The target is a DUF1659 domain-containing protein from Burkholderiaceae, and the sequence studied here may be only one domain of it. The binder is an antibody Fv, a paired heavy-chain and light-chain variable region. Both the structures and the effects on binding are predicted, not measured, and any of them could be wrong.

Target sequence: MKRLEYRLCKDRHGAPLVTLDSAMGNGQDIYPATLRALANALLQVADAAEQTQLGKHEHWKSGVIELE

Starting design: VH: EVQLVESGGGLVQPGGSLRLSCAASGFTVSDYYMHWVRQAPGKGLEWVARIIPSFGIINYADSVKGRFTISADTSKNTAYLQMNSLRAEDTAVYYCARGYRPDNDGYFGYWGQGTLVTVSS VL: DIQMTQSPSSLSASVGDRVTITCRASQDIFDWLAWYQQKPGKAPKLLIYSADDLESGVPSRFSGSGSGTDFTLTISSLQPEDFATYYCQQFRSRRLTFGQGTKVEIK

The two are predicted to dock like this:
Amino acid sequence: MKRLEYRLCKDRHGAPLVTLDSAMGNGQDIYPATLRALANALLQVADAAEQTQLGKHEHWKSGVIELE
Amino acid sequence: EVQLVESGGGLVQPGGSLRLSCAASGFTVSDYYMHWVRQAPGKGLEWVARIIPSFGIINYADSVKGRFTISADTSKNTAYLQMNSLRAEDTAVYYCARGYRPDNDGYFGYWGQGTLVTVSS
Amino acid sequence: DIQMTQSPSSLSASVGDRVTITCRASQDIFDWLAWYQQKPGKAPKLLIYSADDLESGVPSRFSGSGSGTDFTLTISSLQPEDFATYYCQQFRSRRLTFGQGTKVEIK
Repeated sequence: MKRLEYRLCKDRHGAPLVTLDSAMGNGQDIYPATLRALANALLQVADAAEQTQLGKHEHWKSGVIELE
Repeated sequence: EVQLVESGGGLVQPGGSLRLSCAASGFTVSDYYMHWVRQAPGKGLEWVARIIPSFGIINYADSVKGRFTISADTSKNTAYLQMNSLRAEDTAVYYCARGYRPDNDGYFGYWGQGTLVTVSS
Repeated sequence: DIQMTQSPSSLSASVGDRVTITCRASQDIFDWLAWYQQKPGKAPKLLIYSADDLESGVPSRFSGSGSGTDFTLTISSLQPEDFATYYCQQFRSRRLTFGQGTKVEIK
């Protein structure tokens, strides 16, 4: 995994939600340094989701965090 | 005003290649989710591919993955669909399409008029 | 992929009839569903987004409802210009999928 692709969304009740668009595949190899970068990225994405505002015709905000 | 104009359709033999173009005006291609949607004669709509140039995000339908390549050229304000290893079932009218906002569309308010690709011996 | 199943495949109706078309998703798509109208030889036209939001310029006789997996497009009083094929489309997944279409014909 070289990058985390995601969408910051709201559910049907307006609660913050994140859709992860990067594959977290079965049997995927990841080095510990990249795994730590992923953990930090996931925390950042969770925080961003809680602060996200969405406008008309805006169902998500897309984002990418490079891990390597 | 937003306009999308497809070109490059035509007759091609099975196994052949063809490149479709979607010339955009009224907006900057690199700012938007650009899509290709196709429709076989007498059949329904099938989403084919998406590119989000600003994020380098590309997605394909399973039916075309490994054979088709979507790209964009910001200097020409044009999206492309390179179609390789064409099959009879790829025969369709190909539309390019765009949503309403730069960063959040999964549905299409803007469509071109389509270009016909016929794959036949 | 998320499969979208429309019912019926076709229907015949008269001007003034109430028409209902259903669309079912193979998994929860929230309300992330669009409806399109397509006439022969033309590109599709967006009618409804987010399951029940009417696109600008679309007549109020069109309405959408549903969430989760079951969705409905309703035309309250069919007009001559409404004879067309209608498609639902989910945008919950990055890989977008359409229903098979419903052709609305003159009875």

Residues are numbered sequentially along each chain, not by an antibody scheme.

The site on the target combines strands and loops. The strands contribute Arg3, Glu5, Arg7, Cys9, Lys10, Asp11, Leu17, Thr19, Ser62 and Val64, while the loops contribute Arg12, Asp21, His57, Glu58, His59 and Trp60. It is therefore a mixed surface: charged in many places, with aromatic and greasy patches between.

In the starting design, CDR-H2 of the heavy chain lies along Arg3 and the stretch from Ser62 to Val64, and CDR-H3 covers the loop from His57 to Trp60. The light chain reaches Arg12, Leu17, Thr19 and Asp21, and shares His59 and Trp60 with the heavy chain. This design is the first baseline. Each variant is compared with the baseline of the moment, which changes only when a variant improves on it.

## Variant 1: light-chain phenylalanine 91 to tyrosine

The edit is light-chain phenylalanine 91 to tyrosine, in CDR-L3. Predicted affinity stays about the same, and the baseline is kept. Phe91 packs against the target's His59 and Trp60. Tyr91 preserves that packing and adds a hydrogen bond to His59. The aromatic ring common to both residues probably does most of the work here, with the extra polar contact adding little.

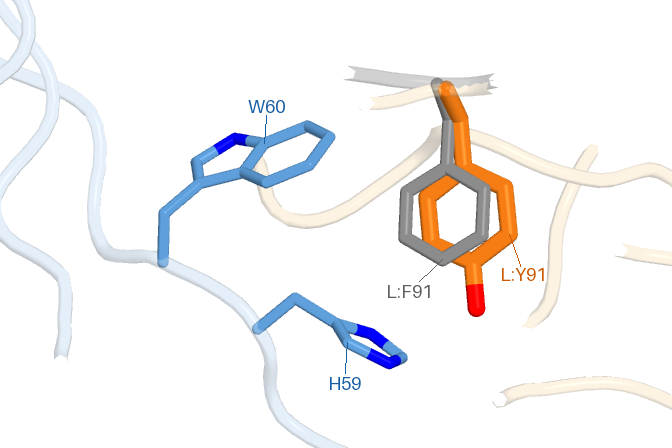
Light-chain phenylalanine 91 to tyrosine beside target residues His59 and Trp60, with the old side chain in gray, the new one in orange and the target in blue. Only one of the repeated predictions is pictured each time, with dashes for its possible hydrogen bonds; the description keeps to bonds found in a majority of the models.

## Variant 2: heavy-chain tyrosine 33 to phenylalanine, arginine 101 to glutamate, glycine 106 to tyrosine

Three heavy-chain edits come together: tyrosine 33 to phenylalanine in CDR-H1, and arginine 101 to glutamate and glycine 106 to tyrosine in CDR-H3. The combination leaves predicted affinity roughly level, so the baseline does not change. Tyr33 hydrogen-bonds to the target's Ser62, a contact Phe33 cannot make without the hydroxyl. Arg101 packs on His57 and Glu58 and forms a salt bridge with Glu58; Glu101, now of like charge to Glu58, has no steady contact. Tyr106, by contrast, packs on Trp60, which Gly106 only grazes. Gains and losses may offset one another, but the edits cannot be judged separately.

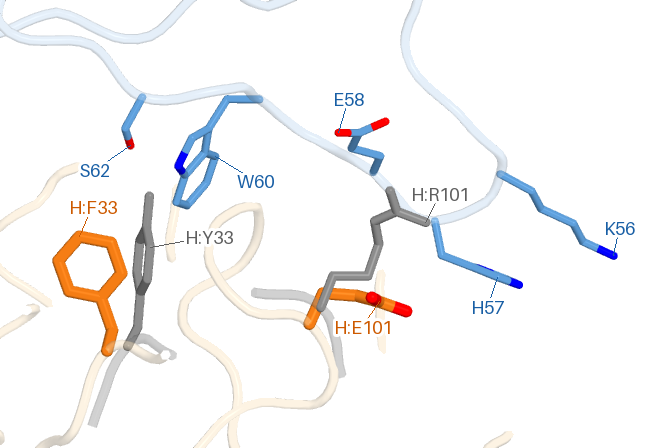
Heavy-chain arginine 101 to glutamate and tyrosine 33 to phenylalanine, with target residues Lys56, His57, Glu58, Trp60 and Ser62.

## Variant 3: heavy-chain phenylalanine 55 to tyrosine

In CDR-H2, the edit is heavy-chain phenylalanine 55 to tyrosine. There is no real change in predicted affinity, and the baseline stands. Phe55 packs on the target's Ser62, Gly63 and Val64, while its backbone hydrogen-bonds to Arg3. Tyr55 keeps the backbone bond and most of the packing, and its side chain adds a hydrogen bond to the backbone of Ser62. That additional bond appears to be worth little by itself.

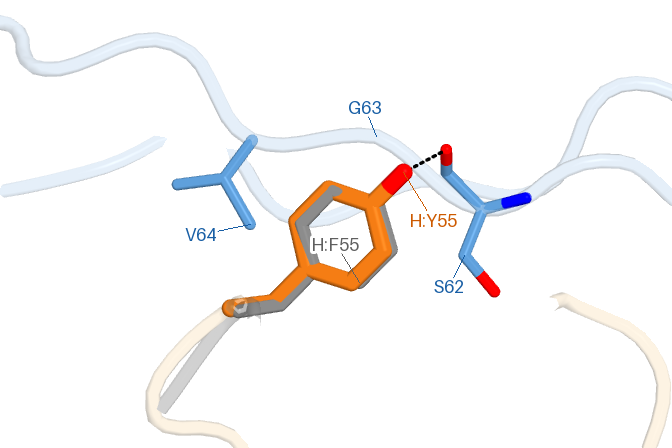
Heavy-chain phenylalanine 55 to tyrosine beside target residues Ser62, Gly63 and Val64.

## Variant 4: heavy-chain phenylalanine 55 to lysine

The edit is heavy-chain phenylalanine 55 to lysine. Predicted affinity increases, and this variant becomes the baseline. Lys55 gives up the packing on Ser62, Gly63 and Val64, but keeps the backbone hydrogen bond to Arg3 and gains a side-chain bond to the backbone of Ser62. Tyr55 made the same two bonds without any benefit, so they do not explain the gain. Lysine's positive charge is the obvious difference, though the contacts show no acidic partner for it. In the light chain, Arg94 exchanges its salt bridge with Asp21 for a hydrogen bond to that residue's backbone.

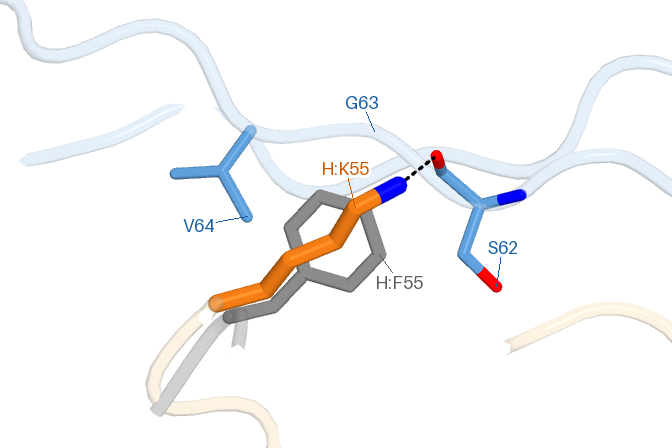
Heavy-chain phenylalanine 55 to lysine beside target residues Ser62, Gly63 and Val64.

## Variant 5: heavy-chain aspartate 103 to glutamate

The edit is heavy-chain aspartate 103 to glutamate, in CDR-H3. Predicted affinity holds steady, and the baseline is retained. Asp103 makes only marginal contact with the target's Trp60 and Ser62; the longer Glu103 packs on Lys61 instead. Since the negative charge is the same and neither residue is deeply engaged, a small effect is unsurprising.

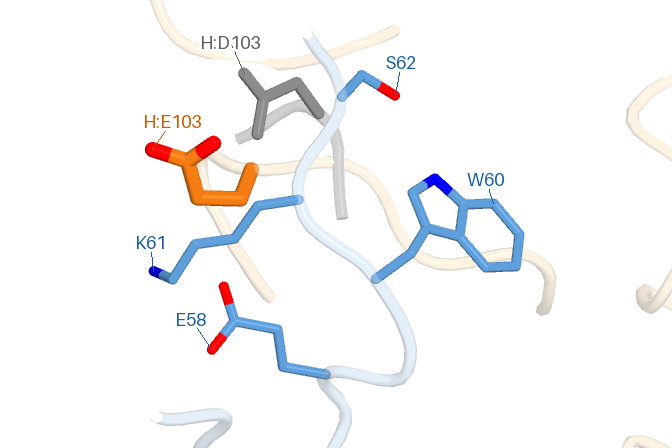
Heavy-chain aspartate 103 to glutamate, with target residues Glu58, Trp60, Lys61 and Ser62.

## Variant 6: light-chain aspartate 28 to tryptophan

In CDR-L1, the edit is light-chain aspartate 28 to tryptophan. Predicted affinity decreases, and the baseline remains in place. Asp28 forms a salt bridge with the target's Arg12. Trp28 is large but uncharged, and has only slight contact with that arginine. Loss of the opposite charge is the likely cause, although the heavy-chain Arg101 salt bridge with Glu58 disappears as well.

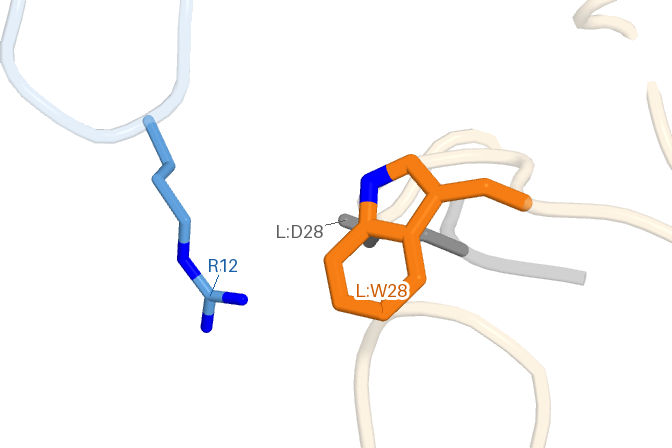
Light-chain aspartate 28 to tryptophan beside target residue Arg12.

## Variant 7: light-chain arginine 92 to asparagine

The edit is light-chain arginine 92 to asparagine, in CDR-L3. Predicted affinity decreases sharply, and the baseline is not replaced. Arg92 hydrogen-bonds to the target's Thr19, and its backbone bonds to Arg7, even though the two arginines are close and alike in charge. With Asn92 the model does not settle on a trustworthy arrangement, so its contacts cannot be read. Asparagine is shorter and uncharged, and may be unable to replace what arginine does.

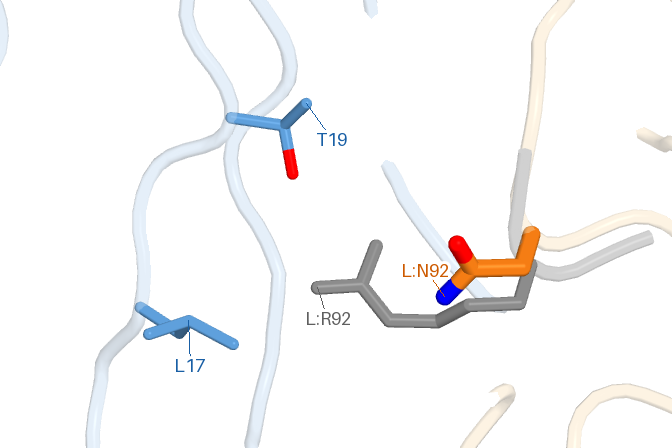
Light-chain arginine 92 to asparagine, with target residues Leu17 and Thr19.

## Variant 8: light-chain arginine 92 to glutamine

The same position is altered again, with light-chain arginine 92 to glutamine. Once more there is a large decrease in predicted affinity, and the baseline carries on unchanged. Gln92 is longer than asparagine and still polar, yet the modelled complex is again too uncertain to interpret. Polarity with a little more reach is evidently not enough in the prediction, which makes arginine's charge or full length the likelier requirement.

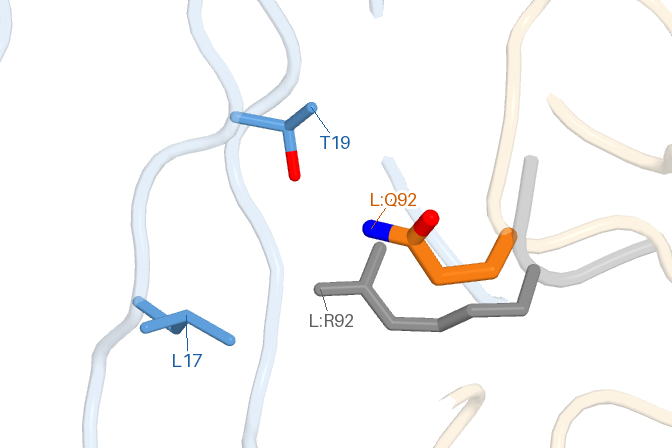
Light-chain arginine 92 to glutamine, with target residues Leu17 and Thr19.

## Variant 9: heavy-chain glycine 106 to arginine

The edit is heavy-chain glycine 106 to arginine, in CDR-H3. It brings a large decrease in predicted affinity, and the baseline is left as it was. Gly106 has no side chain beyond a hydrogen and merely brushes the target's Trp60. For Arg106 no reliable placement emerges, so the contacts give no direct explanation. Tyr106 was tolerated alongside two other edits, so bulk alone may not be the problem; the added positive charge is a possible cause.

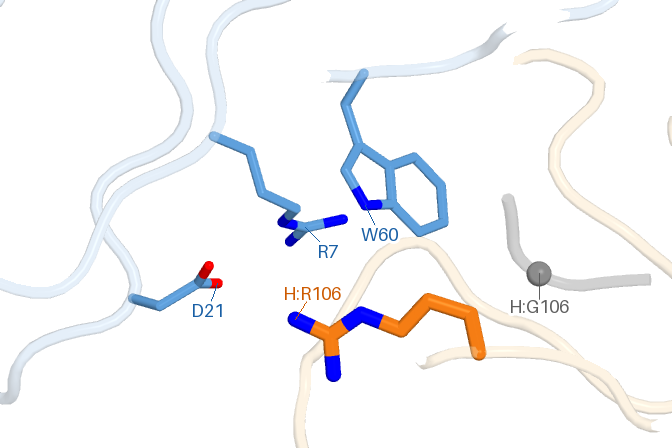
Heavy-chain glycine 106 to arginine, with target residues Arg7, Asp21 and Trp60.

## Variant 10: light-chain phenylalanine 30 to glutamine

In CDR-L1, the edit is light-chain phenylalanine 30 to glutamine. This variant shows a decrease in predicted affinity and does not displace the baseline. Phe30 packs on the target's Leu17, one greasy side chain against another. Gln30 turns to Asp11 instead and hydrogen-bonds to the backbone of Arg12, while the neighboring light-chain Trp32 loses its packing on His59. The new polar contacts probably do not repay the lost hydrophobic one.

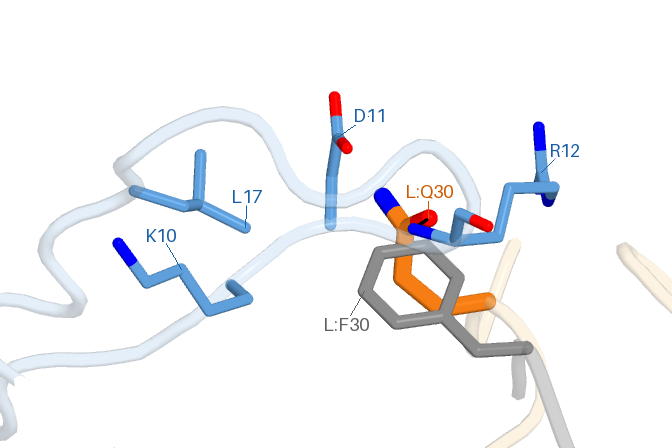
Light-chain phenylalanine 30 to glutamine, with target residues Lys10, Asp11, Arg12 and Leu17.

## Variant 11: heavy-chain lysine 55 to tryptophan, tyrosine 100 to glutamine, asparagine 104 to methionine

Three heavy-chain edits are made at once: lysine 55 to tryptophan in CDR-H2, and tyrosine 100 to glutamine and asparagine 104 to methionine in CDR-H3. Together they lower predicted affinity, and the baseline survives. Trp55 packs on the target's Val64 but loses Lys55's hydrogen bonds to Arg3 and Ser62. Gln100 drops Tyr100's packing on His57. Met104 packs on Glu58, His59 and Trp60, but cannot make Asn104's hydrogen bond to Glu58. The pattern suggests that greasy contact is a poor exchange for polar contact here, without showing which edit matters most.

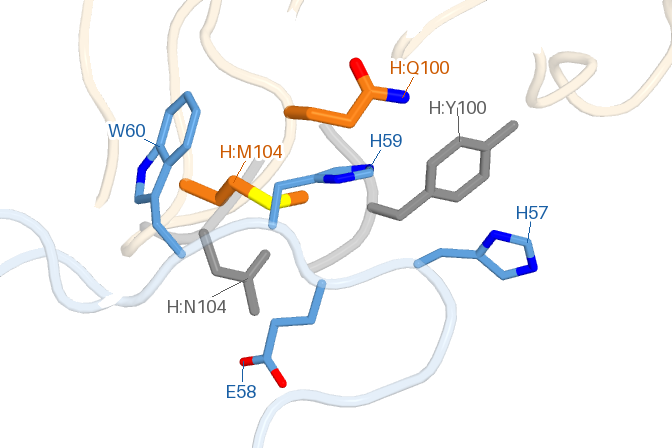
Heavy-chain asparagine 104 to methionine and tyrosine 100 to glutamine, with target residues His57, Glu58, His59 and Trp60.

## Variant 12: light-chain tyrosine 49 to glutamate

The edit is light-chain tyrosine 49 to glutamate, in the framework beside CDR-L2. Predicted affinity increases, and the variant is adopted as the baseline. Tyr49 packs on the target's His57, whereas Glu49 hydrogen-bonds to it. An acidic group may suit this histidine better than an aromatic ring does. The gain comes despite losses in the heavy chain, where Tyr100 and Tyr107 let go of His57 and Arg101 gives up its salt bridge with Glu58.

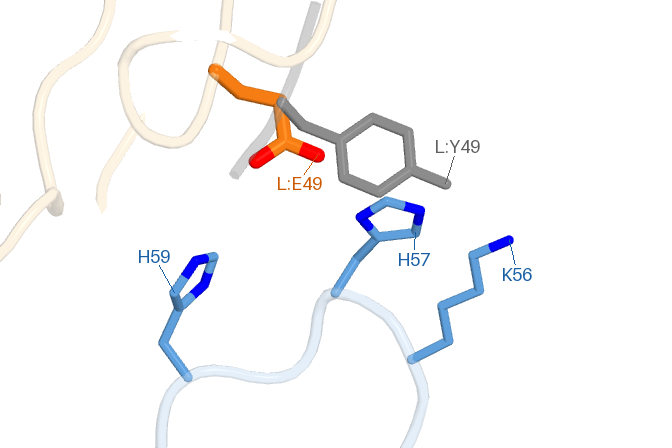
Light-chain tyrosine 49 to glutamate, with target residues Lys56, His57 and His59.

## Variant 13: light-chain arginine 92 to histidine

Here the edit is light-chain arginine 92 to histidine. Predicted affinity decreases, though less severely than with asparagine or glutamine, and the baseline stays. His92 keeps the backbone hydrogen bond to the target's Arg7 but loses the side-chain bond to Thr19. The shorter histidine probably cannot take over arginine's role at Thr19.

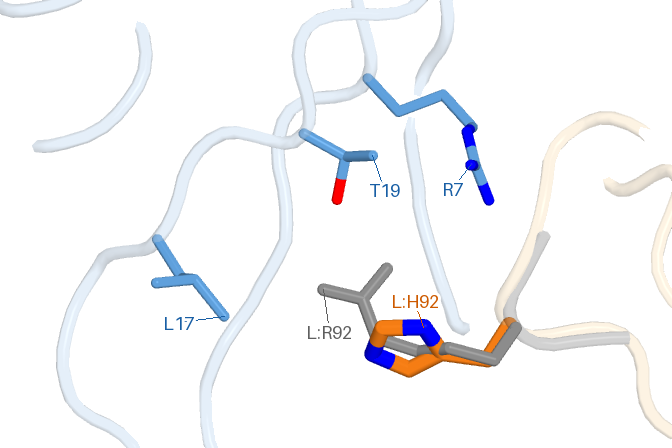
Light-chain arginine 92 to histidine, with target residues Arg7, Leu17 and Thr19.

## Variant 14: heavy-chain asparagine 104 to serine

The edit is heavy-chain asparagine 104 to serine, in CDR-H3. An increase in predicted affinity follows, and the baseline moves to this variant. Asn104 hydrogen-bonds through its side chain to the backbone of the target's His57. Ser104 packs on Glu58, and its backbone pairs with the backbones of His59 and Trp60. Serine's smaller size may allow this closer backbone contact. Heavy-chain Tyr33 also comes to pack on Trp60, while light-chain Glu49 loses its bond to His57.

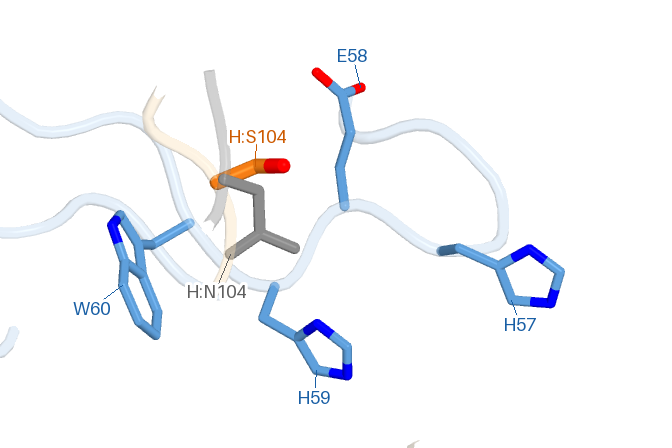
Heavy-chain asparagine 104 to serine, with target residues His57, Glu58, His59 and Trp60.

## Variant 15: heavy-chain tyrosine 100 to arginine, aspartate 105 to glutamate, tyrosine 107 to methionine

Three CDR-H3 edits are combined: heavy-chain tyrosine 100 to arginine, aspartate 105 to glutamate and tyrosine 107 to methionine. Predicted affinity decreases, and the baseline is unaltered. Position 100 has no steady contact before or after, and position 107 has only faint ones. The clearest change is at 105, where Asp105 hydrogen-bonds to the target's His59 but the longer Glu105 engages Trp60. Tyr33 also loses its packing on Trp60, and Asp103 its bond to the backbone of Ser62. The displaced acid is a plausible cause, but not an isolated one.

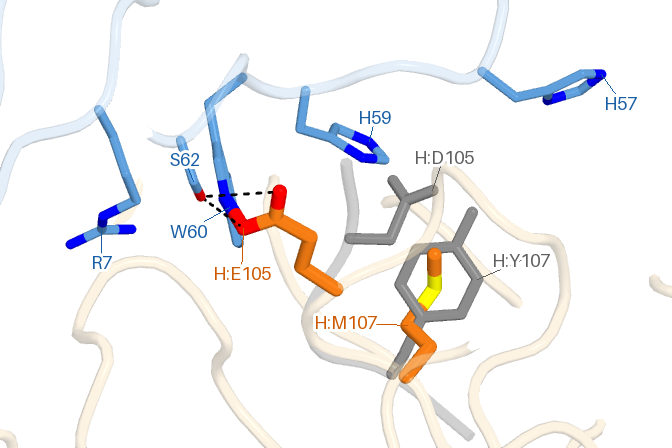
Heavy-chain aspartate 105 to glutamate and tyrosine 107 to methionine, with target residues Arg7, His57, His59, Trp60 and Ser62.

## Variant 16: heavy-chain tyrosine 33 to glutamate, tyrosine 100 to arginine, tyrosine 107 to methionine

The edits are heavy-chain tyrosine 33 to glutamate in CDR-H1, with tyrosine 100 to arginine and tyrosine 107 to methionine in CDR-H3. Predicted affinity increases, and this variant becomes the baseline. Glu33 has less contact with the target's Trp60 than Tyr33, which packs on it. Arg100 still touches nothing steadily, and Met107 only skims His59. Nearby, however, Asp103 gains a hydrogen bond to Trp60 and Asp105 packs on His59. The direct contacts do not account for the gain. Arginine 100 and methionine 107 also occur in the preceding variant, so the different outcome points to glutamate 33, to the retained Asp105, or to both.

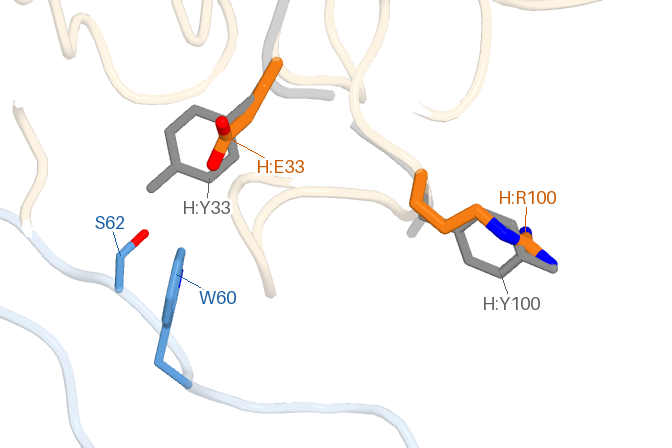
Heavy-chain tyrosine 33 to glutamate and tyrosine 100 to arginine, with target residues Trp60 and Ser62.

## The best design

The last variant is the best overall, with a large predicted increase in affinity over the starting design. It carries glutamate 33, lysine 55, arginine 100, serine 104 and methionine 107 in the heavy chain, and glutamate 49 in the light chain.

Best design: VH: EVQLVESGGGLVQPGGSLRLSCAASGFTVSDYEMHWVRQAPGKGLEWVARIIPSKGIINYADSVKGRFTISADTSKNTAYLQMNSLRAEDTAVYYCARGRRPDSDGMFGYWGQGTLVTVSS VL: DIQMTQSPSSLSASVGDRVTITCRASQDIFDWLAWYQQKPGKAPKLLIESADDLESGVPSRFSGSGSGTDFTLTISSLQPEDFATYYCQQFRSRRLTFGQGTKVEIK

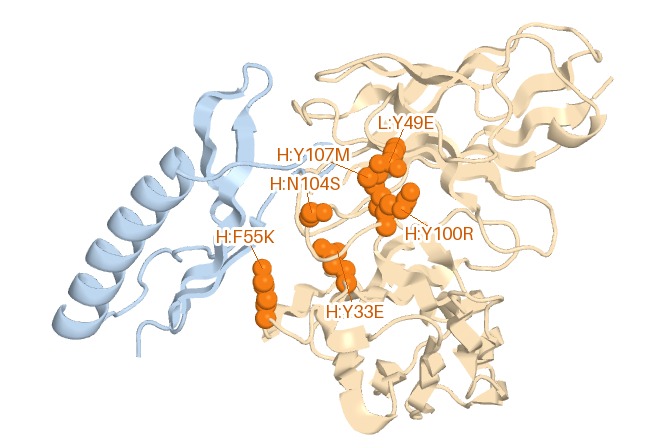
The whole final complex, with the target in pale blue, the binder in pale orange and the side chains that differ from the starting design as orange spheres.

## What this target wants from a binder

The predictions favor a light chain that keeps its anchors. Position 92 wants arginine, since asparagine, glutamine and histidine all weaken predicted binding beside Thr19 and Arg7. Position 28 wants an acid to pair with Arg12, and position 30 an aromatic, greasy side chain against Leu17. Position 91 accepts phenylalanine or tyrosine against His59 and Trp60. At position 49, glutamate is favored over tyrosine near His57, even though its hydrogen bond there does not persist in later models.

In the heavy chain, position 55 favors lysine over phenylalanine or tyrosine near Ser62; tryptophan appears only in a weaker combination. Position 104 favors small serine, which brings the backbone of CDR-H3 against His59 and Trp60, while methionine there is likewise seen only in a weaker combination. Position 103 tolerates either acid. Aspartate at 105 looks worth keeping, and glutamate at 33 looks promising, but both inferences rest on combined edits. Arginine 100 and methionine 107 are compatible with the best design without proven benefit.

The predictions advise against arginine at heavy-chain position 106, against removing the charges at light-chain positions 28 and 92, and against assuming that more packing or one more hydrogen bond must help. Several variants gain such contacts and are predicted to bind no better, or worse.